The target is a MoaD/ThiS family protein from Thermodesulfobacteriota.

Target sequence: MNVQIMCREHQFPPGTKFRAVVELIRQRLAEEPMIKAIKAKTGQDHIVFVLNGRIIREPAYDQTELQEGDDIRWVHPYFGG

Starting nanobody, numbered sequentially along its chain: QVQLQESGGGLVQPGGSLRLSCIASGRTDSIYIMGWFRQVPGKERTFVSGIIWGGGTTYYVNSVKGRFTISRDRAKNTVYLQMNSLKPEDTAVYYCAALLRDSPYSYWGQGTQVTVSS

Backbone model:
């Protein structure tokens, strides 16, 4: 099944929960050179996930199955205030 | 969705100065961090300096503290690296990098060569 993560298509097995996206993005960010270089100086970032225009948080990550055409976004809201 | 263009590299004697510039275009309203990395042939790209776009907080690798200054002009979507007291070990290709607030990917420029040689 295909979903959009930040306007890029990504494929997951049927029945996949939203937590799989959360883990993918957090792992990807942890490996990003800019984030690695600054992370030791800024502490842990607080990523906000948005599913189909609505904020999604714990415990919904494990309760929400991905659906065909889901629009998934995330932001770093911490430094904005 | 962001394009980065570096300029200002060149050949300079030890103790000299250079100023690098990097202009961002595209989705510049989403810029979270901009910064500079450098790469010596055969080695991995390493962090030099970064700046948080909104708040202006700056970061430096220890070897450049006191010699390099990062700054930004938000109206021009440009980040600068003022490099003073240059040493031969500063010789590298310098890359501009940007991380957007809503993207897991860094965007990179093509790099500009800085050579510090007697």
């Amino acid at each position: 099944m295909n979903v959009q993560i930040m306007c890029r298509e990504h494929q997951f097995p049927p029945g996949t929960k939203f937590r799989a996206v959360v883990e993918l993005i957090r792992q990807r960010l942890a490996e990003e050179p800019m984030i690695k270089a600054i992370k030791a100086k800024t502490g842990q970032d607080h990523i906000v996930f948005v599913l189909n225009g609505r904020i999604i948080r714990e415990p919904a990550y494990d309760q929400t199955e991905l659906q065909e055409g889901d629009d998934i976004r995330w932001v770093h809201p911490y430094f904005g205030g | 969705q962001v394009q980065l263009q570096e300029s200002g590299g060149g050949l300079v004697q030890p103790g000299g100065s250079l100023r690098l510039s990097c202009i961002a275009s595209g989705r510049t309203d989403s810029i979270y961090i901009m910064g500079w990395f450098r790469q010596v042939p055969g080695k991995e790209r390493t962090f030099v300096s970064g700046i948080i776009w909104g708040g202006g907080t700056t970061y430096y690798v220890n070897s450049v503290k006191g010699r390099f200054t990062i700054s930004r002009d938000r109206a021009k979507n440009t980040v600068y690296l003022q490099m003073n007291s240059l040493k031969p070990e500063d010789t590298a290709v310098y890359y501009c990098a940007a991380l957007l607030r809503d993207s897991p990917y860094s965007y990179w420029g093509q790099g500009t060569q800085v050579t510090v040689s007697s």

All structures and effects on binding come from computation, and none has been measured.

Does Y32R+P104K raise, lower or preserve predicted binding to the target? It lowers it. The binder's Tyr32 in CDR1 lies against the target's His76 and Phe79, and its Pro104 in CDR3 against Leu29 and Trp74. Flexible cations may suit these ring-rich surfaces poorly, but the variant cannot be placed reliably, and neither substitution can be singled out.

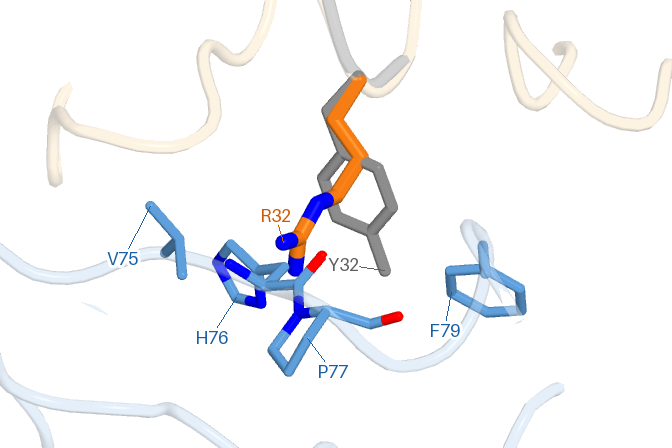
Y32R (old side chain gray, new orange) is overlaid on the earlier pose near the target's Val75, His76, Pro77 and Phe79 (blue). The close-ups each come from a single predicted structure, whose polar contacts are dashed; a bond that most other predictions lack is treated as absent in the text.

Is predicted binding preserved, improved or reduced following I52S+R101Y? Reduced. The binder's Ile52 in CDR2 rests on the target's Phe79, while its Arg101 in CDR3 touches His76 and shares a backbone hydrogen bond with it. The variant's placement is too uncertain to show what replaces these contacts.

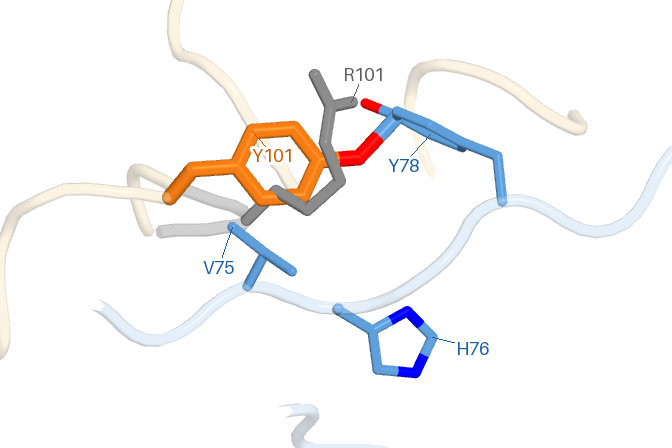
R101Y is shown with the target's Val75, His76 and Tyr78.

Does R101E compromise binding relative to the best design so far, still the starting nanobody? Yes, it is predicted to. Glutamate could in principle keep the backbone bond to the target's His76, so the side chain or its charge probably matters, though no dependable model shows how.

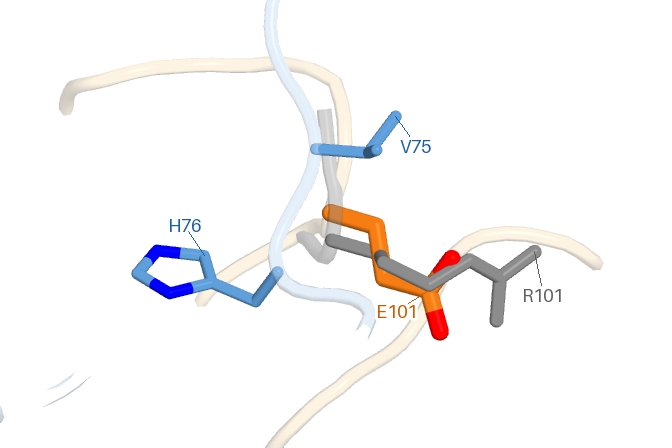
R101E is overlaid on the earlier pose beside the target's Val75 and His76.

Say whether A97Y is expected to hurt or help binding. It hurts. The binder's Ala97, at the base of CDR3, only grazes the target's Met34. Tyrosine may be too large here, but the variant has no trustworthy pose to confirm that.

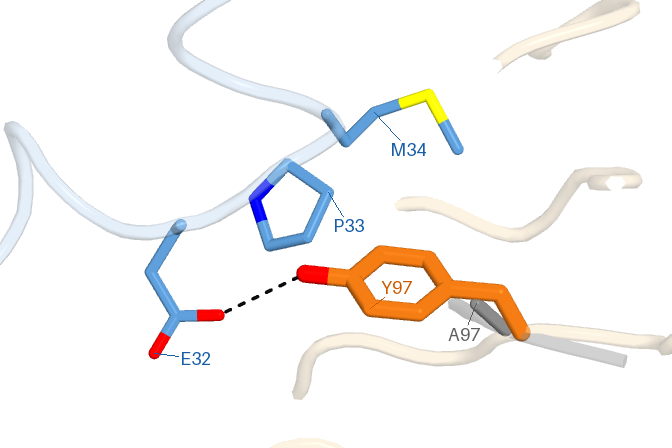
A97Y is shown with the target's Glu32, Pro33 and Met34.

Indicate whether Y32D+A97H raises, lowers or preserves predicted binding. It raises it, and both substitutions are kept. The binder's Asp32 gives up tyrosine's contact with the target's Phe79 but hydrogen-bonds to His76. Its His97 settles against the target's Met34 and hydrogen-bonds to Glu32. The pose shifts, bringing the binder's Ile33 and Ile52 onto His76. The new polar pairings plausibly explain the gain, though their shares cannot be separated.

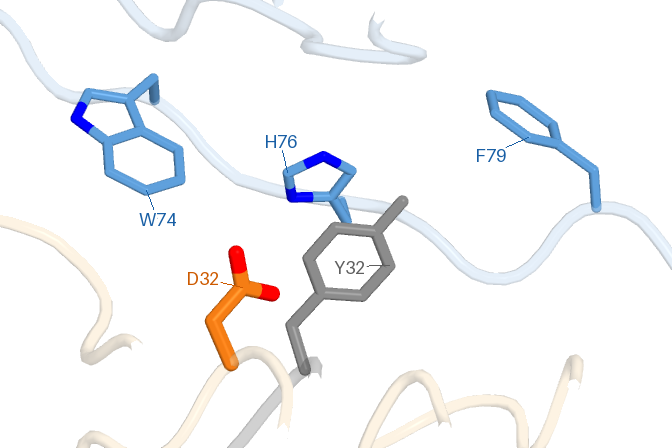
Y32D is shown with the target's Trp74, His76 and Phe79.

Is predicted binding preserved, improved or reduced following I52S alone? Reduced. The binder's Ile52 now leans on the target's His76, and with serine the complex is no longer modelled reliably. In this particular design, the larger side chain may be needed for support.

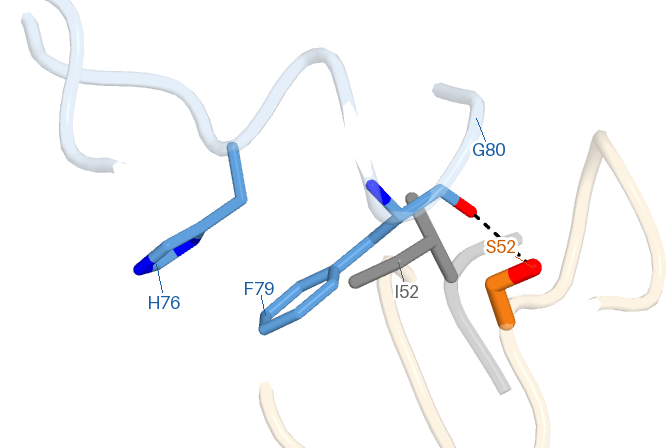
I52S is shown with the target's His76, Phe79 and Gly80.

Does Y59L compromise predicted binding relative to the best design so far? No, it is a large improvement and is carried forward. The binder's Tyr59 in CDR2 touches the target's Ile38 and Thr42, whereas leucine reaches Ile38, Lys41 and Phe79. A compact, nonpolar side chain seems to fit better between the helix and the loop. The binder's Ile33 also gains contact with Phe79, and its Ile52 with Tyr78.

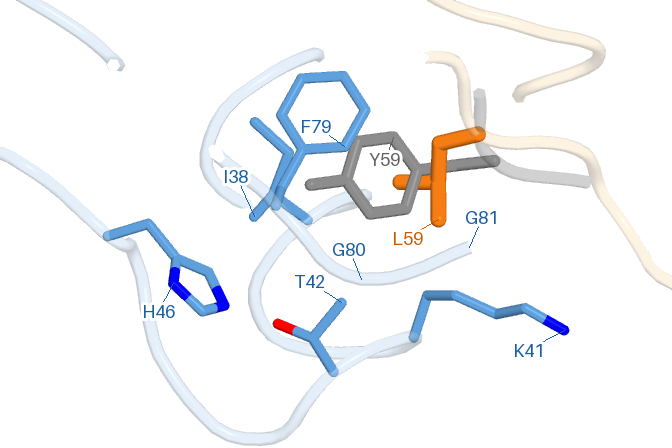
Y59L is shown with target residues including Ile38, Lys41, Thr42 and Phe79.

Say whether G50E+R101Y hurts or helps predicted binding. It hurts greatly. The binder's Gly50 in CDR2 brushes the target's Met34 and Phe79, and its Arg101 now shares a backbone hydrogen bond with Trp74. Glutamate may force bulk and charge into a nonpolar spot, but no credible pose emerges, and either substitution could be responsible.

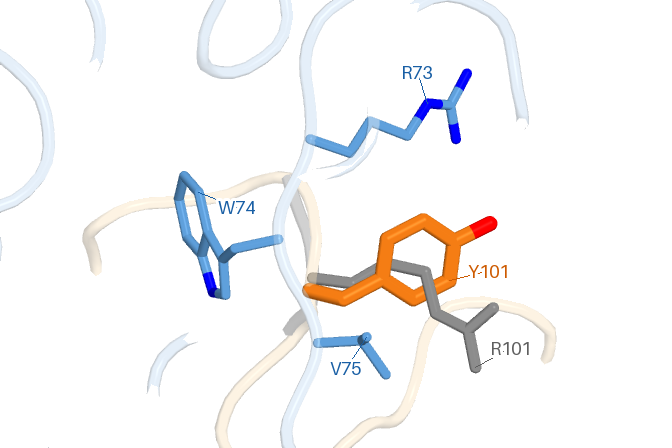
R101Y is overlaid on the earlier pose beside the target's Arg73, Trp74 and Val75.

With Leu59 in the binder, does I52S raise, lower or preserve predicted binding? It raises it, and serine stays. Isoleucine touches the target's His76, Tyr78 and Phe79, while serine keeps Phe79 and hydrogen-bonds to the backbone of Pro77. The binder's Gly55 and Thr57 add bonds to the backbone of Pro77 and Phe79, respectively, although CDR3 loses two to Trp74. A small side chain apparently lets CDR2 approach this loop. The same substitution fares worse alongside Tyr59, so its value depends on context.

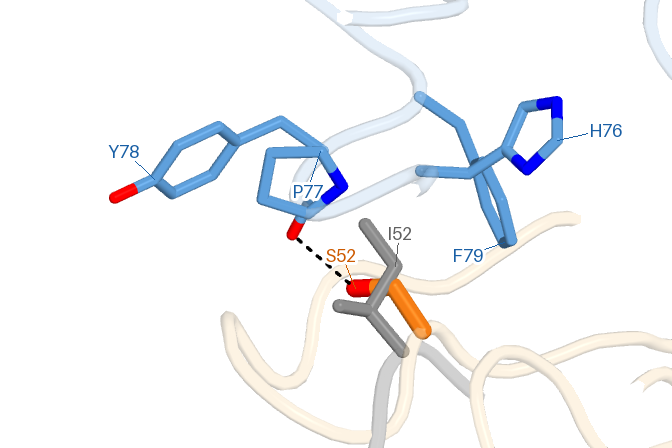
I52S is shown with the target's His76, Pro77, Tyr78 and Phe79.

Is predicted binding preserved, improved or reduced following T57S+S106V? Sharply reduced. The binder's Thr57 touches the target's Tyr78 and bonds to the Phe79 backbone, but in a shifted pose serine bonds to Glu31 instead. In CDR3, Val106 lacks the hydroxyl that Ser106 offers the target's Glu32 and finds no stable partner. Either loss could unseat the binder.

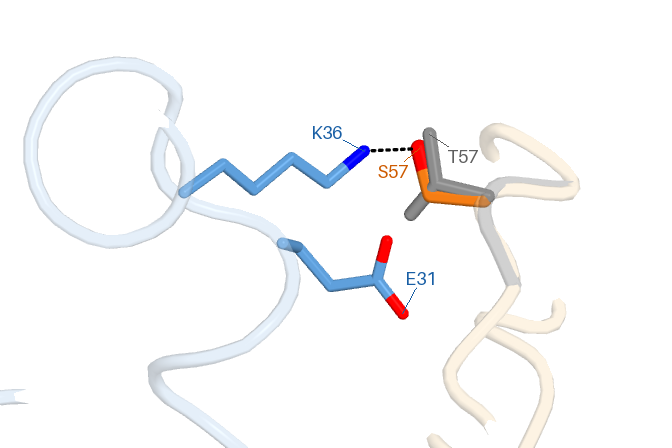
T57S is shown near the target's Glu31 and Lys36, with the old binder overlaid on the new pose.

Does L99A compromise binding relative to the best design so far? Yes, according to the prediction. The binder's Leu99 in CDR3 covers the target's Glu32 and Ile35, while alanine only skims Glu32. The shorter side chain probably leaves nonpolar surface uncovered.

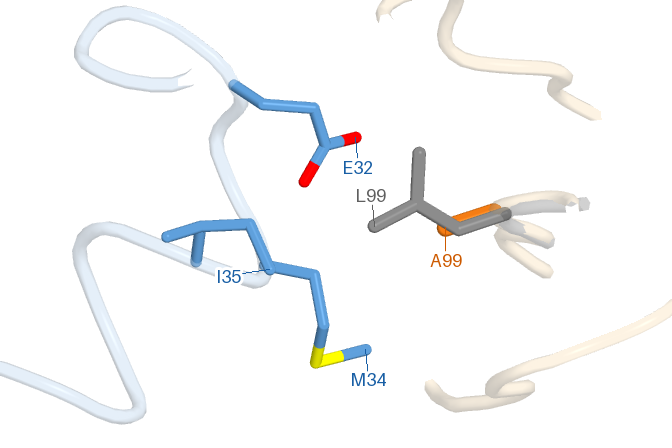
L99A is shown with the target's Glu32, Met34 and Ile35.

Say whether D102E+P104I hurts or helps predicted binding. It hurts. The binder's Glu102 keeps aspartate's salt bridge to the target's Arg73 but only one of its two hydrogen bonds to Trp74. Ile104 retains proline's contact with the target's Arg28 and trades Met6 for Leu29 and Trp74. Farther away, the binder's Asp32 loses a bond to His76 and its Ser52 the bond to Pro77, suggesting that the pair disturbs the wider fit.

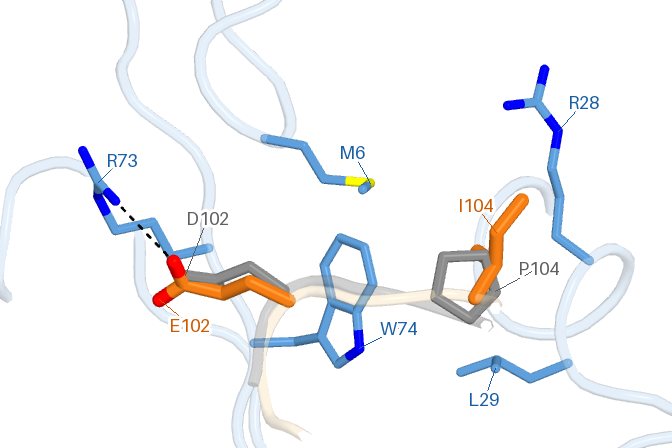
D102E+P104I is shown with the target's Met6, Arg28, Leu29, Arg73 and Trp74.

Indicate whether S52Q raises, lowers or preserves predicted binding. It lowers it substantially. Glutamine touches the target's Pro77 and Phe79 without making serine's hydrogen bond, and the binder's Gly55 and Thr57 lose their bonds to this loop too. The longer side chain probably holds CDR2 away.

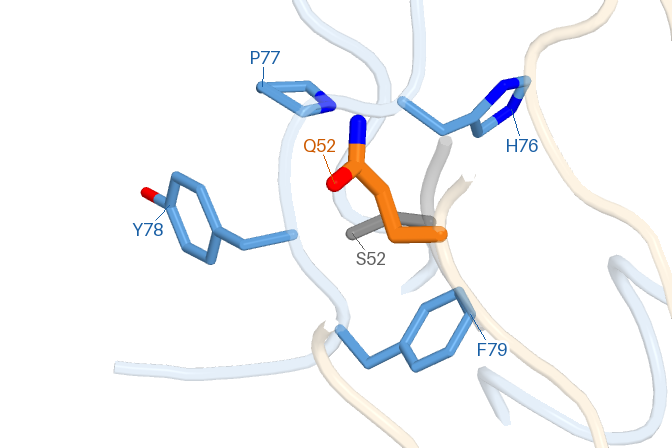
S52Q is shown with the target's His76, Pro77, Tyr78 and Phe79.

Is predicted binding preserved, improved or reduced following S52E? Greatly reduced. Glutamate lies against the target's Pro77 and Tyr78 but cannot donate a hydrogen bond as serine does. The binder's Gly55 also loses its bond to Pro77. Since neutral glutamine does badly too, length is a likelier shared cause than charge.

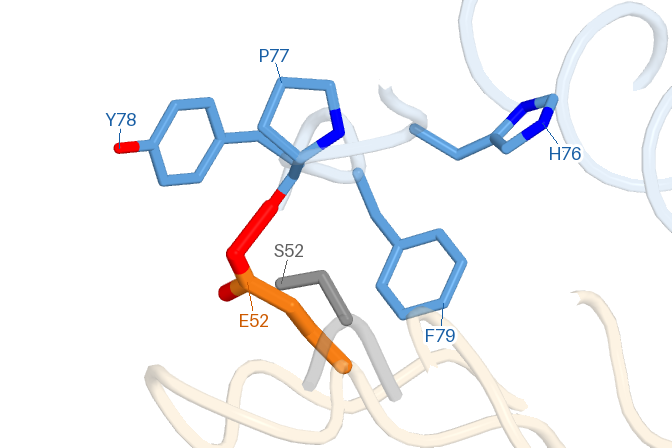
S52E is shown with the target's His76, Pro77, Tyr78 and Phe79.

Does L59Y+S103F compromise predicted binding relative to the best design so far? Yes. The restored tyrosine keeps the target's Ile38 and Thr42 but drops Lys41. The binder's Ser103 in CDR3 lightly touches the target's Leu29 and Trp74, while phenylalanine makes no lasting contact. The pose shifts, and the binder's Ser52 loses Pro77 and Phe79. This fits the idea that Ser52 depends on Leu59, although Phe103 may contribute.

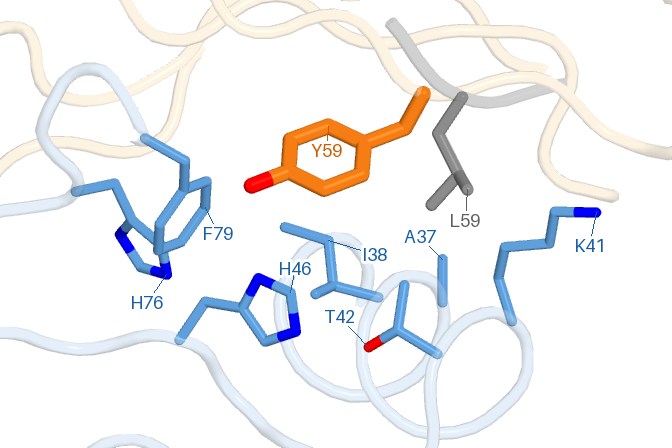
L59Y is shown with target residues including Ile38, Lys41, Thr42 and Phe79.

Say whether P104D is expected to hurt or help binding. It hurts. The binder's Pro104 sits against the target's Met6 and Arg28, but aspartate keeps only Met6 and forms no salt bridge. The binder's Asp32 and Ser52 each lose a hydrogen bond as well. Proline's rigidity may help position the binder, as every variant replacing it fares worse.

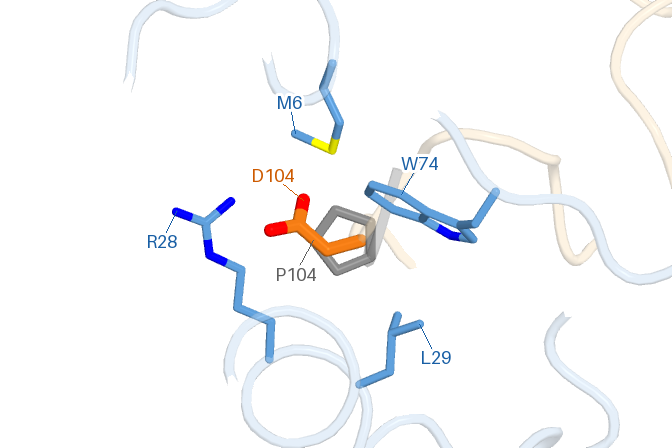
P104D is shown with the target's Met6, Arg28, Leu29 and Trp74.

Does D32E raise, lower or preserve predicted binding? It lowers it by a wide margin. The binder's Asp32 hydrogen-bonds to both the side chain and backbone of the target's His76, and glutamate retains only the backbone bond. The binder's Ser52 and Gly55 also lose their bonds to Pro77. With the charge unchanged, the extra methylene appears to spoil the spacing.

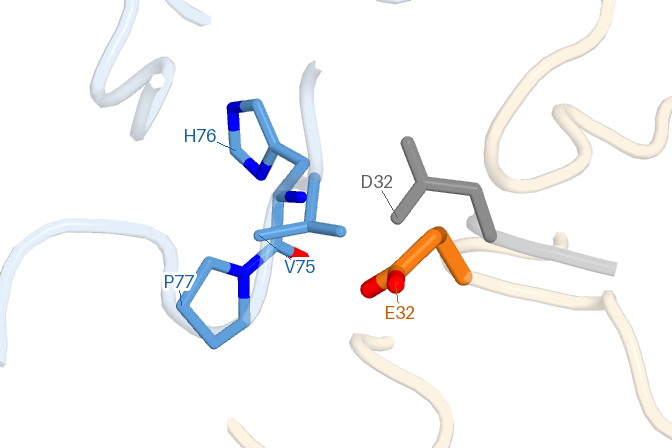
D32E is shown with the target's Val75, His76 and Pro77.

Is predicted binding preserved, improved or reduced following S52K? Markedly reduced. Lysine bonds to the backbone of the target's His76 and Pro77 and touches Tyr78 and Phe79, more than serine does. However, the binder's Asp32 loses Val75 and a bond to His76, and its Ile33 also leaves His76. The long side chain seems to make its contacts at the expense of CDR1.

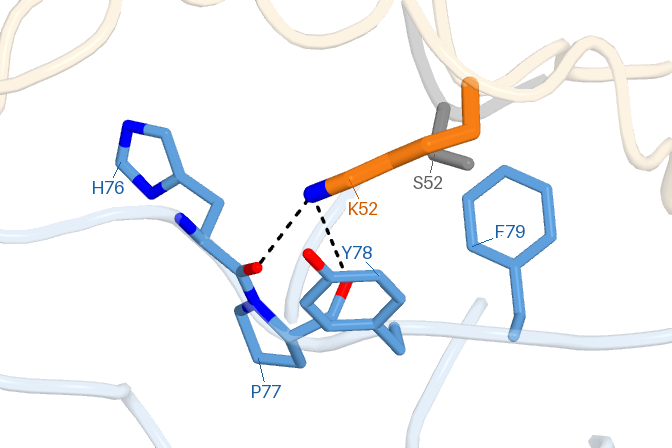
S52K is shown with the target's His76, Pro77, Tyr78 and Phe79.

The best design overall carries Y32D+I52S+Y59L+A97H. Its interface is modelled with confidence, and it is predicted to bind far better than the starting nanobody.

Final sequence: QVQLQESGGGLVQPGGSLRLSCIASGRTDSIDIMGWFRQVPGKERTFVSGISWGGGTTLYVNSVKGRFTISRDRAKNTVYLQMNSLKPEDTAVYYCHALLRDSPYSYWGQGTQVTVSS

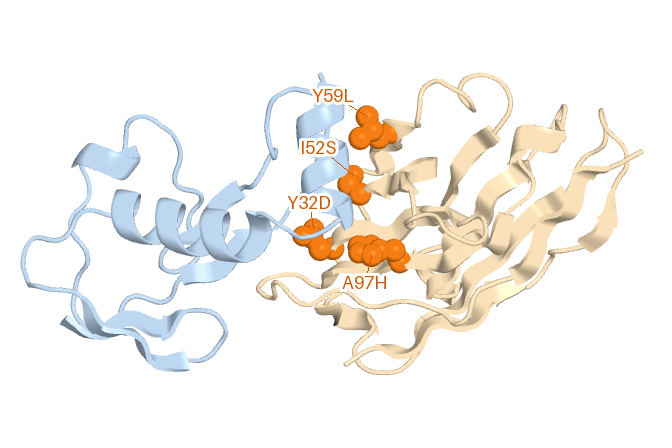
The final complex shows the target in pale blue, the binder in pale orange and the changed side chains as orange spheres.

Along the target's loop from His76 to Phe79, the predictions favor short polar side chains on the binder: Asp32 for His76, and Ser52 for the Pro77 backbone, supported by Gly55 and Thr57. Serine is favored only with the compact, nonpolar Leu59, which meets the target's Ile38, Lys41 and Thr42.

Around the target's Pro33, Met34 and Ile35, the modelled interface relies on hydrophobic cover from the binder's Ile33, Phe37, Phe47, Leu99 and Trp108, with hydrogen bonds from His97 and Ser106 to the target's Glu32. The best design also keeps Arg101 against the target's Val75, acidic Asp102 paired with Arg73 and Trp74, and rigid Pro104 beside Met6 and Arg28.

The predictions argue against lengthening the binder's Asp32 or Ser52, shrinking Leu99, placing tyrosine at 59 or 97, or making 101 or 104 acidic. They favor side chains that fit without disturbing neighboring hydrogen bonds, even over those that make more contacts themselves.